# A helical minibinder against a bacterial nucleotidyltransferase domain protein

The starting design was an 89-residue minibinder that laid its fourth and fifth helices against a helix and the following loop of its target, a bacterial nucleotidyltransferase domain protein. All structures here were computed, and every verdict on binding is a prediction from a modelled interface, with nothing measured.

Target sequence: MSRTALELTTEEWRAYRPIQKPSEPQAEERFGQAWEIACRAARLLRERFGATRVVIFGSLAHRTRFHPWSDIDLAAWGIPAAQFYRAVAAVTGLTPDFEVSLVDPEGCRPAVQESIEREGVDL

Starting binder sequence: MSPSERMIELIAKRQGVSPEEEEIMRENMKKFEDPEAIELAAKLILALYEAGDEAKLDGAIDLMYAALLSGNPKRIYEAIKFVVKIANQ

Folding the sequences together gives this model.
Amino acid sequence: MSRTALELTTEEWRAYRPIQKPSEPQAEERFGQAWEIACRAARLLRERFGATRVVIFGSLAHRTRFHPWSDIDLAAWGIPAAQFYRAVAAVTGLTPDFEVSLVDPEGCRPAVQESIEREGVDL
Amino acid sequence: MSPSERMIELIAKRQGVSPEEEEIMRENMKKFEDPEAIELAAKLILALYEAGDEAKLDGAIDLMYAALLSGNPKRIYEAIKFVVKIANQ
Repeated sequence: MSRTALELTTEEWRAYRPIQKPSEPQAEERFGQAWEIACRAARLLRERFGATRVVIFGSLAHRTRFHPWSDIDLAAWGIPAAQFYRAVAAVTGLTPDFEVSLVDPEGCRPAVQESIEREGVDL
Repeated sequence: MSPSERMIELIAKRQGVSPEEEEIMRENMKKFEDPEAIELAAKLILALYEAGDEAKLDGAIDLMYAALLSGNPKRIYEAIKFVVKIANQ
């Protein structure tokens, strides 16, 4: 039996997406747009939140794994703990066209830490 | 007072919004097609407030404020998703 919306687990909520889908541009154009958004996010994180290092990881770090609805996955160092969730909110709110996520590399699960170390691309 | 109304009051106090901005947020919340989703986000924001989780609360309020003020349903869903995510961490 499928789970109901009232009982979304943390894992299932991470997969949640808005019901409206953006236009489906060519994948190469979406990839370039995603990289531009990531660069804007990195600049924002450094200038407003004191990030000392920002890394792209996940599907955007590997052209062959990127698809038009791929998330933009970022990790940032140097942001004070008291400000971290404000930083997440700020990058999440940059655009409705992509889902931008930000993780704390020192506080995330080991599998995520390994992904960042293995495949991360510095911005 | 409903959780959604209490959330609006909390946002207004912490963001220092004008009466005009507060009314814009209320109207945009009222026009949103999924009142149960907003109610859930409101309950979670109030729970963060009661728990004293200032870091999470600040992020939740920042994004929900911007979303409600914009009136863009896509941004509002995005803010709701964010609140649910951080409240479950």

From binder helix 4, Lys56 rested on target Tyr85, Asp58 and Asp62 met target Arg86, the latter in a salt bridge, and Leu63 covered target Ala89 and Thr92. Helix 5 reached the loop, where Lys74 and Lys81 paired with target Asp97 and Glu99, Arg75 hydrogen-bonded to the backbone of target Gly93, and both Lys74 and Arg75 leaned on target Pro96. Along the target helix, binder Glu78 touched Thr92, binder Phe82 sat on Val88 and Ala89, and binder Ile86 and Gln89 engaged Tyr85.

1. With methionine in place of Ile86, the mutant was less likely to bind, by the model. The isoleucine, on helix 5, had lain against target Tyr85, and the mutant could not be placed reliably. A compact, branched side chain may suit that ring better than a flexible one. The starting design remained the running best.

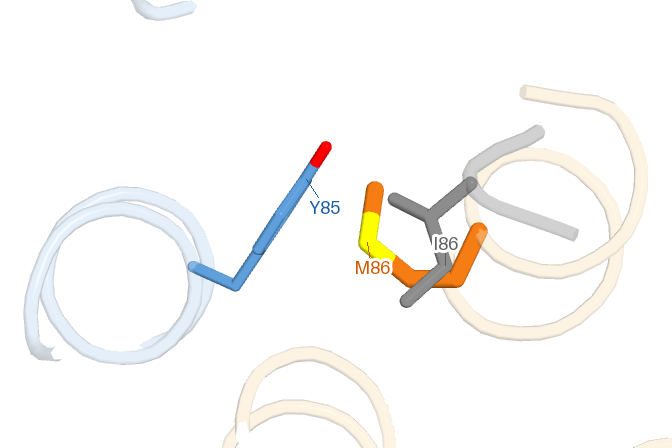
Methionine in place of binder Ile86 near target Tyr85, with the old side chain gray, the new one orange and the target residue blue. Each close-up shows one of several predicted models, with close polar atoms joined by dashes; the discussion ignores those that don't recur across predictions.

2. This mutant combined isoleucine in place of Ala55, histidine in place of Asp58 and arginine in place of Lys74, and the modelled interface deteriorated sharply. Ala55 had grazed target Ala81, Ala82 and Tyr85, Asp58 had met target Arg86, and Lys74 had held the target loop. No dependable pose emerged. Crowding at 55 or losing an acid beside the target arginine could be responsible, but the swaps were not separated.

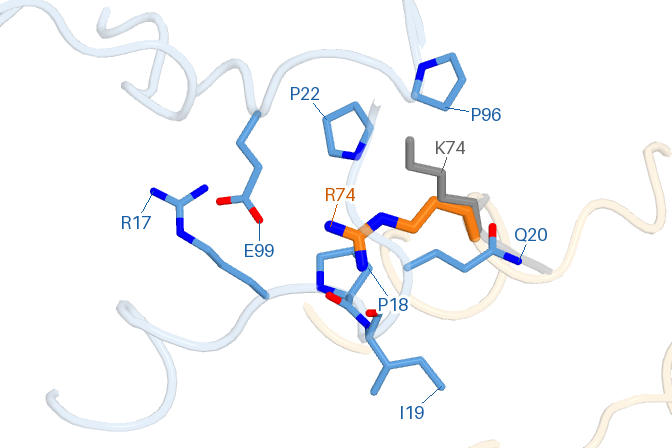
Arginine in place of binder Lys74, laid onto the earlier pose, with target residues including Pro18, Pro96 and Glu99.

3. Phenylalanine in place of Glu78 made the design far more likely to bind, by the model, and gave a new running best. The glutamate on helix 5 had touched target Thr92, whereas the ring settled against target Pro96, Phe98 and Glu99. Binder Arg75 also gained target Thr95 and binder Tyr77 reached target Tyr16, though the Lys74 salt bridge was lost. The likely explanation is that a nonpolar patch on an otherwise acidic loop preferred a hydrophobic ring to another carboxylate.

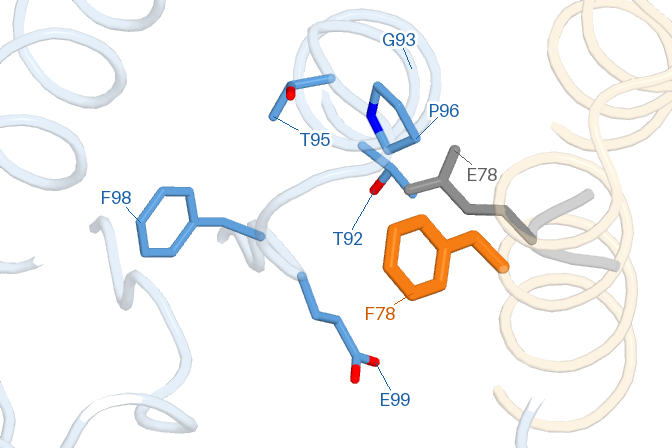
Phenylalanine in place of binder Glu78, with target residues including Thr92, Pro96, Phe98 and Glu99.

4. With alanine in place of Lys31, proline in place of Ala55 and arginine in place of Lys74, the modelled interface improved, and all three were carried forward. Position 31, on helix 2, had no lasting contact either way, and Pro55 only brushed the target helix, much as alanine had. In a shifted pose, Arg74 hydrogen-bonded to the backbone of target Pro96, a residue the lysine had simply rested on. That bond is a plausible contributor, although no swap was isolated.

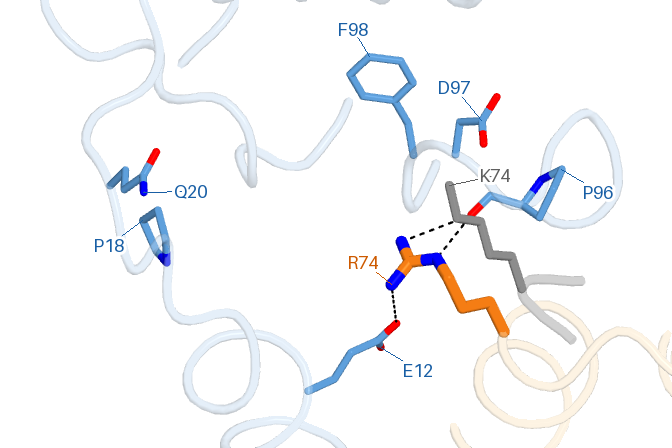
Arginine in place of binder Lys74, with target residues including Pro96, Asp97 and Phe98.

5. Lysine in place of Ser2 left the modelled interface essentially unchanged. Neither side chain, at the binder's N-terminus, held a contact with the target, so the added charge had no evident partner. Serine stayed.

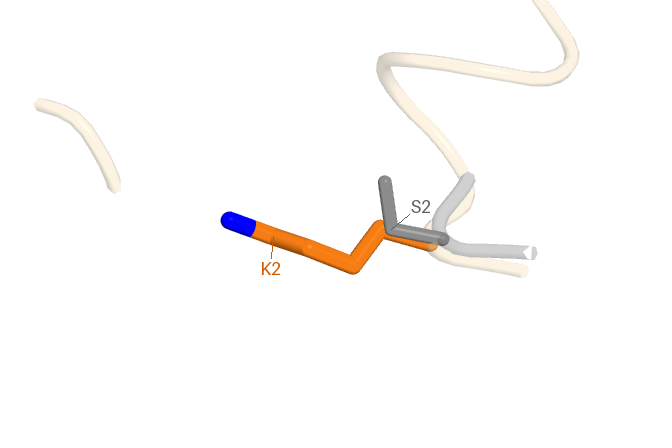
Lysine in place of binder Ser2, with the old binder laid onto the new pose and no target residue near enough to draw.

6. A mutant with lysine in place of Pro35 was about as likely to bind as the running best, by the model, and was not kept. This helix 3 position lay outside the interface before and after, which probably explains why so different a side chain mattered so little.

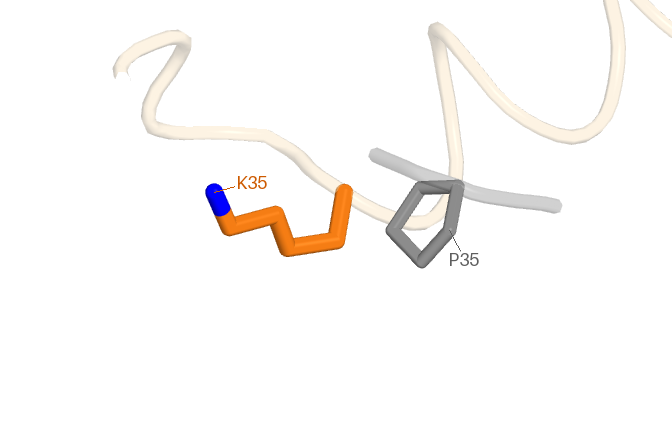
Lysine in place of binder Pro35, with no target residue close enough to show.

7. Given tryptophan in place of Arg75, the design became far less likely to bind, by the model. The arginine on helix 5 had bonded to the backbone of target Gly93 while lying along Thr95 and Pro96. Tryptophan touched the same residues but bonded to the Thr95 backbone instead, and the pose moved. Binder Phe78 picked up target Thr92, while binder Phe82 traded target Ala89 for Tyr85. The bulky indole apparently could not reproduce the reach, charge or bonding geometry of arginine, which was retained.

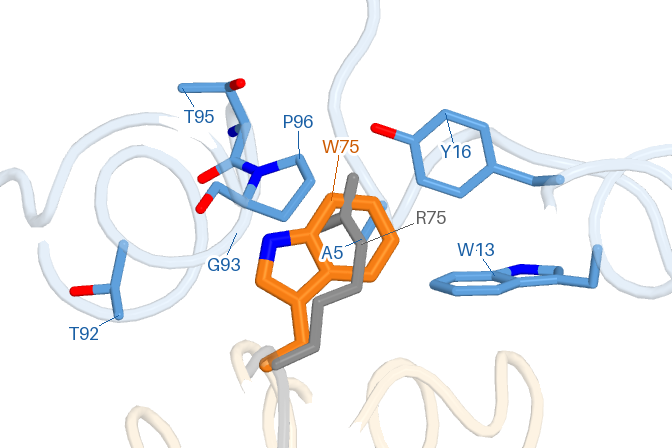
Tryptophan in place of binder Arg75 near target Gly93, Thr95 and Pro96, with the old binder laid onto the new pose.

8. Alanine in place of Val17, glycine in place of Asp34 and glutamate in place of Tyr49 together made no clear difference to the modelled interface. The first two lay in loops and the third on helix 3, and none engaged the target in either form. The pose shifted and binder Ala37 met target Tyr16, without evident benefit, so the running best stood.

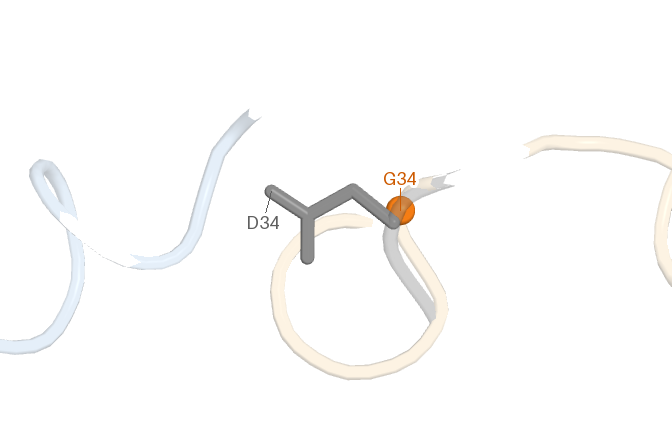
Glycine in place of binder Asp34, with the old binder laid onto the new pose and no target residue within drawing range.

9. The mutant with valine in place of Leu40, phenylalanine in place of Lys56 and methionine in place of Phe82 was far less likely to bind, by the model, and was dropped. Leu40 on helix 3 had touched target Ala5, Lys56 had lain on target Tyr85, and Phe82 had covered target Val88 and Ala89. With no trustworthy pose, the new contacts are unknown. Disturbing two contacts on the target helix at once may have been too much.

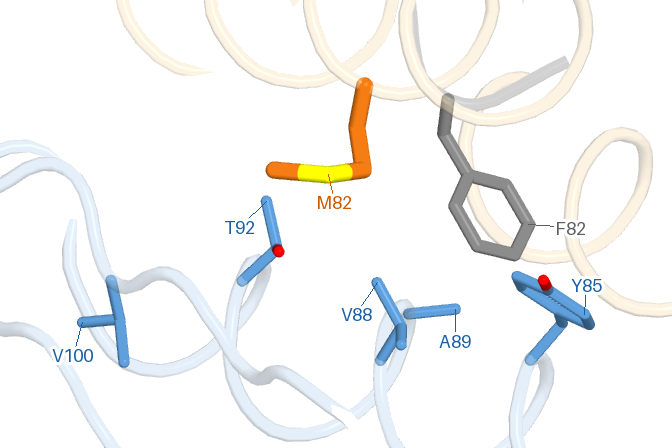
Methionine in place of binder Phe82, with target residues including Tyr85, Val88, Ala89 and Thr92.

10. The modelled interface held roughly level with lysine in place of Tyr65. Although it lay on helix 4, this position made no persistent contact as either residue. A shift in pose brought binder Tyr77 against target Pro18, and the swap was not carried forward.

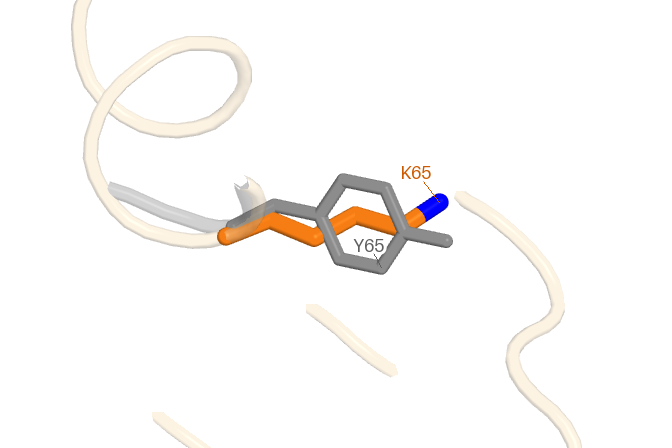
Lysine in place of binder Tyr65, with the old binder laid onto the new pose and no target residue close enough to draw.

11. Glycine in place of Lys81 made binding less likely, by the model. The lysine had lain against target Glu99 and formed a salt bridge with it, while glycine, in a shifted pose, only skimmed target Trp13. Losing the charge pair is the simplest reading, though glycine may also have loosened helix 5. Lysine stayed.

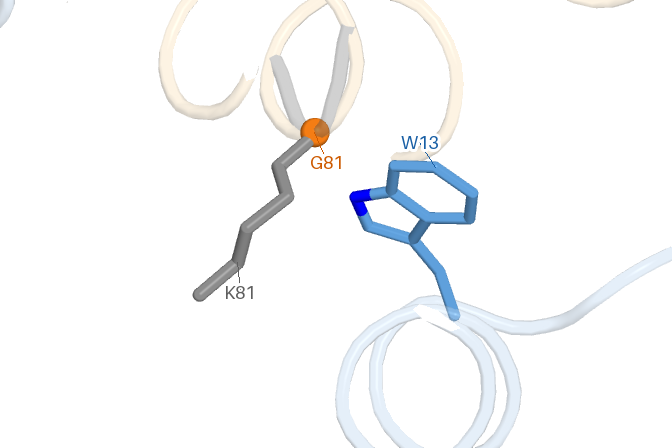
Glycine in place of binder Lys81 near target Trp13, with the old binder laid onto the new pose.

12. With tyrosine in place of Asn72, tryptophan in place of Val84 and tyrosine in place of Gln89, the modelled interface deteriorated badly, and none was kept. Loop position 72 remained at the fringe of target Pro96. On helix 5, Trp84 lost the valine's contact with target Ala5, and at the C-terminus Tyr89 lost the glutamine's hydrogen bond to target Tyr85. The larger rings thus added no contacts, and either loss could have contributed.

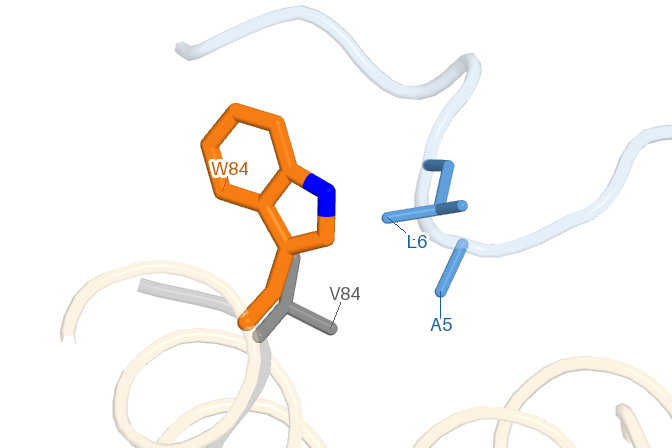
Tryptophan in place of binder Val84, with target Ala5 and Leu6.

13. Arginine in place of Gln15, valine in place of Leu40 and proline in place of Ala66 gave a mutant more likely to bind, by the model, which became the running best. The contacts do not explain this. Arg15, at a previously unengaged helix 1 position, came near the like charge of target Arg86, Val40 gave up the leucine's contact with target Ala5, and position 66 on helix 4 stayed out of contact. The pose shifted, so the effect may have been indirect.

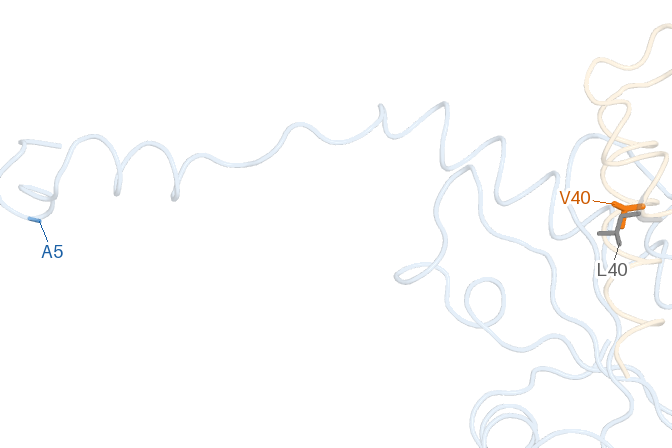
Valine in place of binder Leu40, with target Ala5.

14. This mutant carried asparagine in place of Pro66, leucine in place of Arg74 and arginine in place of Phe78, and its modelled interface deteriorated severely. Position 66 still had no partner. Leu74 stayed against target Pro96 but could not offer the side-chain hydrogen bond. Arg78 bonded to the backbone of target Thr95, Pro96 and Phe98, yet of the ring's packing it kept only Pro96. As the pose moved, binder Val40, Pro55 and Tyr77 found target Leu6, Ala82 and Trp13 respectively, and binder Arg75 left target Thr95. The new polar bonds seemingly did not repay the losses, and the running best stood.

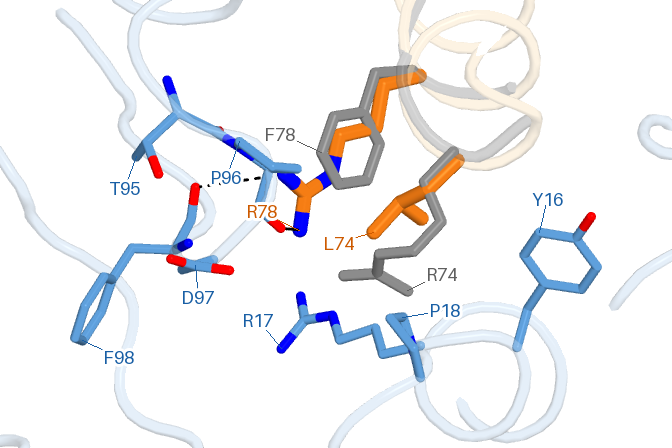
Arginine in place of binder Phe78 and leucine in place of Arg74 near target Thr95, Pro96, Asp97 and Phe98, with the old binder laid onto the new pose.

15. Histidine in place of Phe78 left the design less likely to bind, by the model. The smaller, more polar ring kept target Pro96 and Glu99 but missed Phe98. Binder Leu63 also lost target Ala89, and binder Arg75 lost target Thr95. Taken with glutamate and arginine here, this suggests that the site rewarded hydrophobic coverage, and phenylalanine stayed.

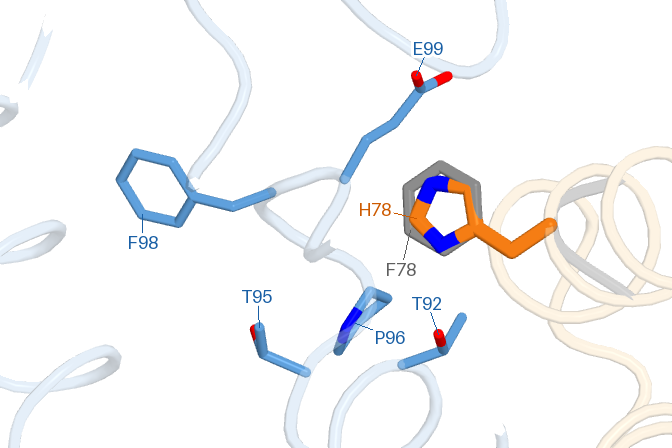
Histidine in place of binder Phe78 near target Pro96, Phe98 and Glu99, with the old binder laid onto the new pose.

16. With glutamate in place of Arg74, the modelled interface deteriorated steeply. The side chain abandoned target Pro96, backbone bond included, for target Pro18. In the altered pose, binder Arg75 lost target Thr95 and Pro96, and binder Phe78 lost target Phe98. New contacts from binder Pro55, Ile80 and Phe82 to target Ala82, Trp13 and Thr92 did not compensate. A carboxylate cannot donate the arginine's hydrogen bond, and the acidic loop probably repelled it.

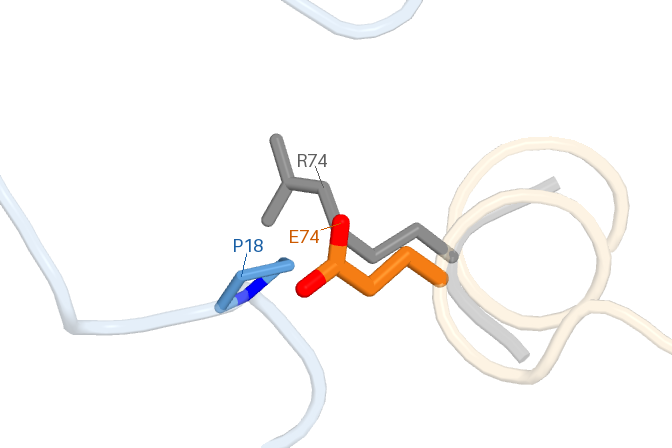
Glutamate in place of binder Arg74 near target Pro18, with the old binder laid onto the new pose.

The best design overall was mutant 13, far more likely to bind than the start, by the model, and with a confidently predicted interface. It carried Arg15, Ala31, Val40, Pro55, Pro66, Arg74 and Phe78.

Final binder sequence: MSPSERMIELIAKRRGVSPEEEEIMRENMKAFEDPEAIEVAAKLILALYEAGDEPKLDGAIDLMYPALLSGNPRRIYFAIKFVVKIANQ

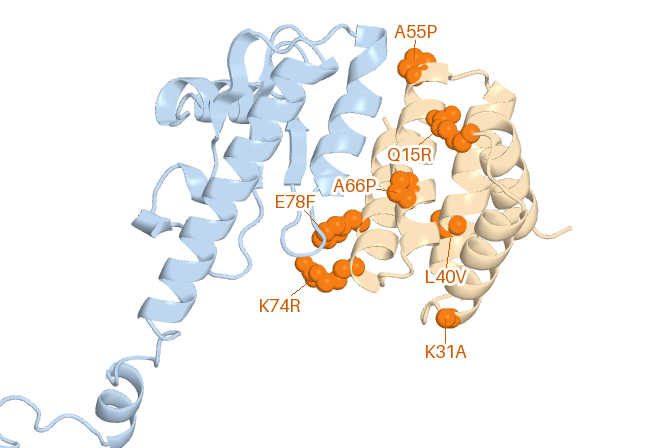
The whole final complex, with the target pale blue, the binder pale orange and side chains that differ from the start as orange spheres.

Against this target, the predictions favor a binder whose helix 5 grips the stretch from target Gly93 to Glu99. The clearest preference is a hydrophobic ring at binder position 78, covering target Pro96 and Phe98. Around it they favor long, basic side chains: arginines at 74 and 75 that bond to the target backbone, and lysine at 81 paired with target Glu99.

Along the target helix, they favor isoleucine over methionine at binder position 86, against target Tyr85. Binder Lys56, Asp58, Phe82 and Gln89 also look worth keeping, though they were changed only in combinations, while the contacts of Asp62 and Leu63 were never tested directly. The predictions argue against an acid at 74, tryptophan at 75, a charged or polar residue at 78 and glycine at 81. Swaps away from the interface usually changed little, and extra contacts were no substitute for a good fit to the loop.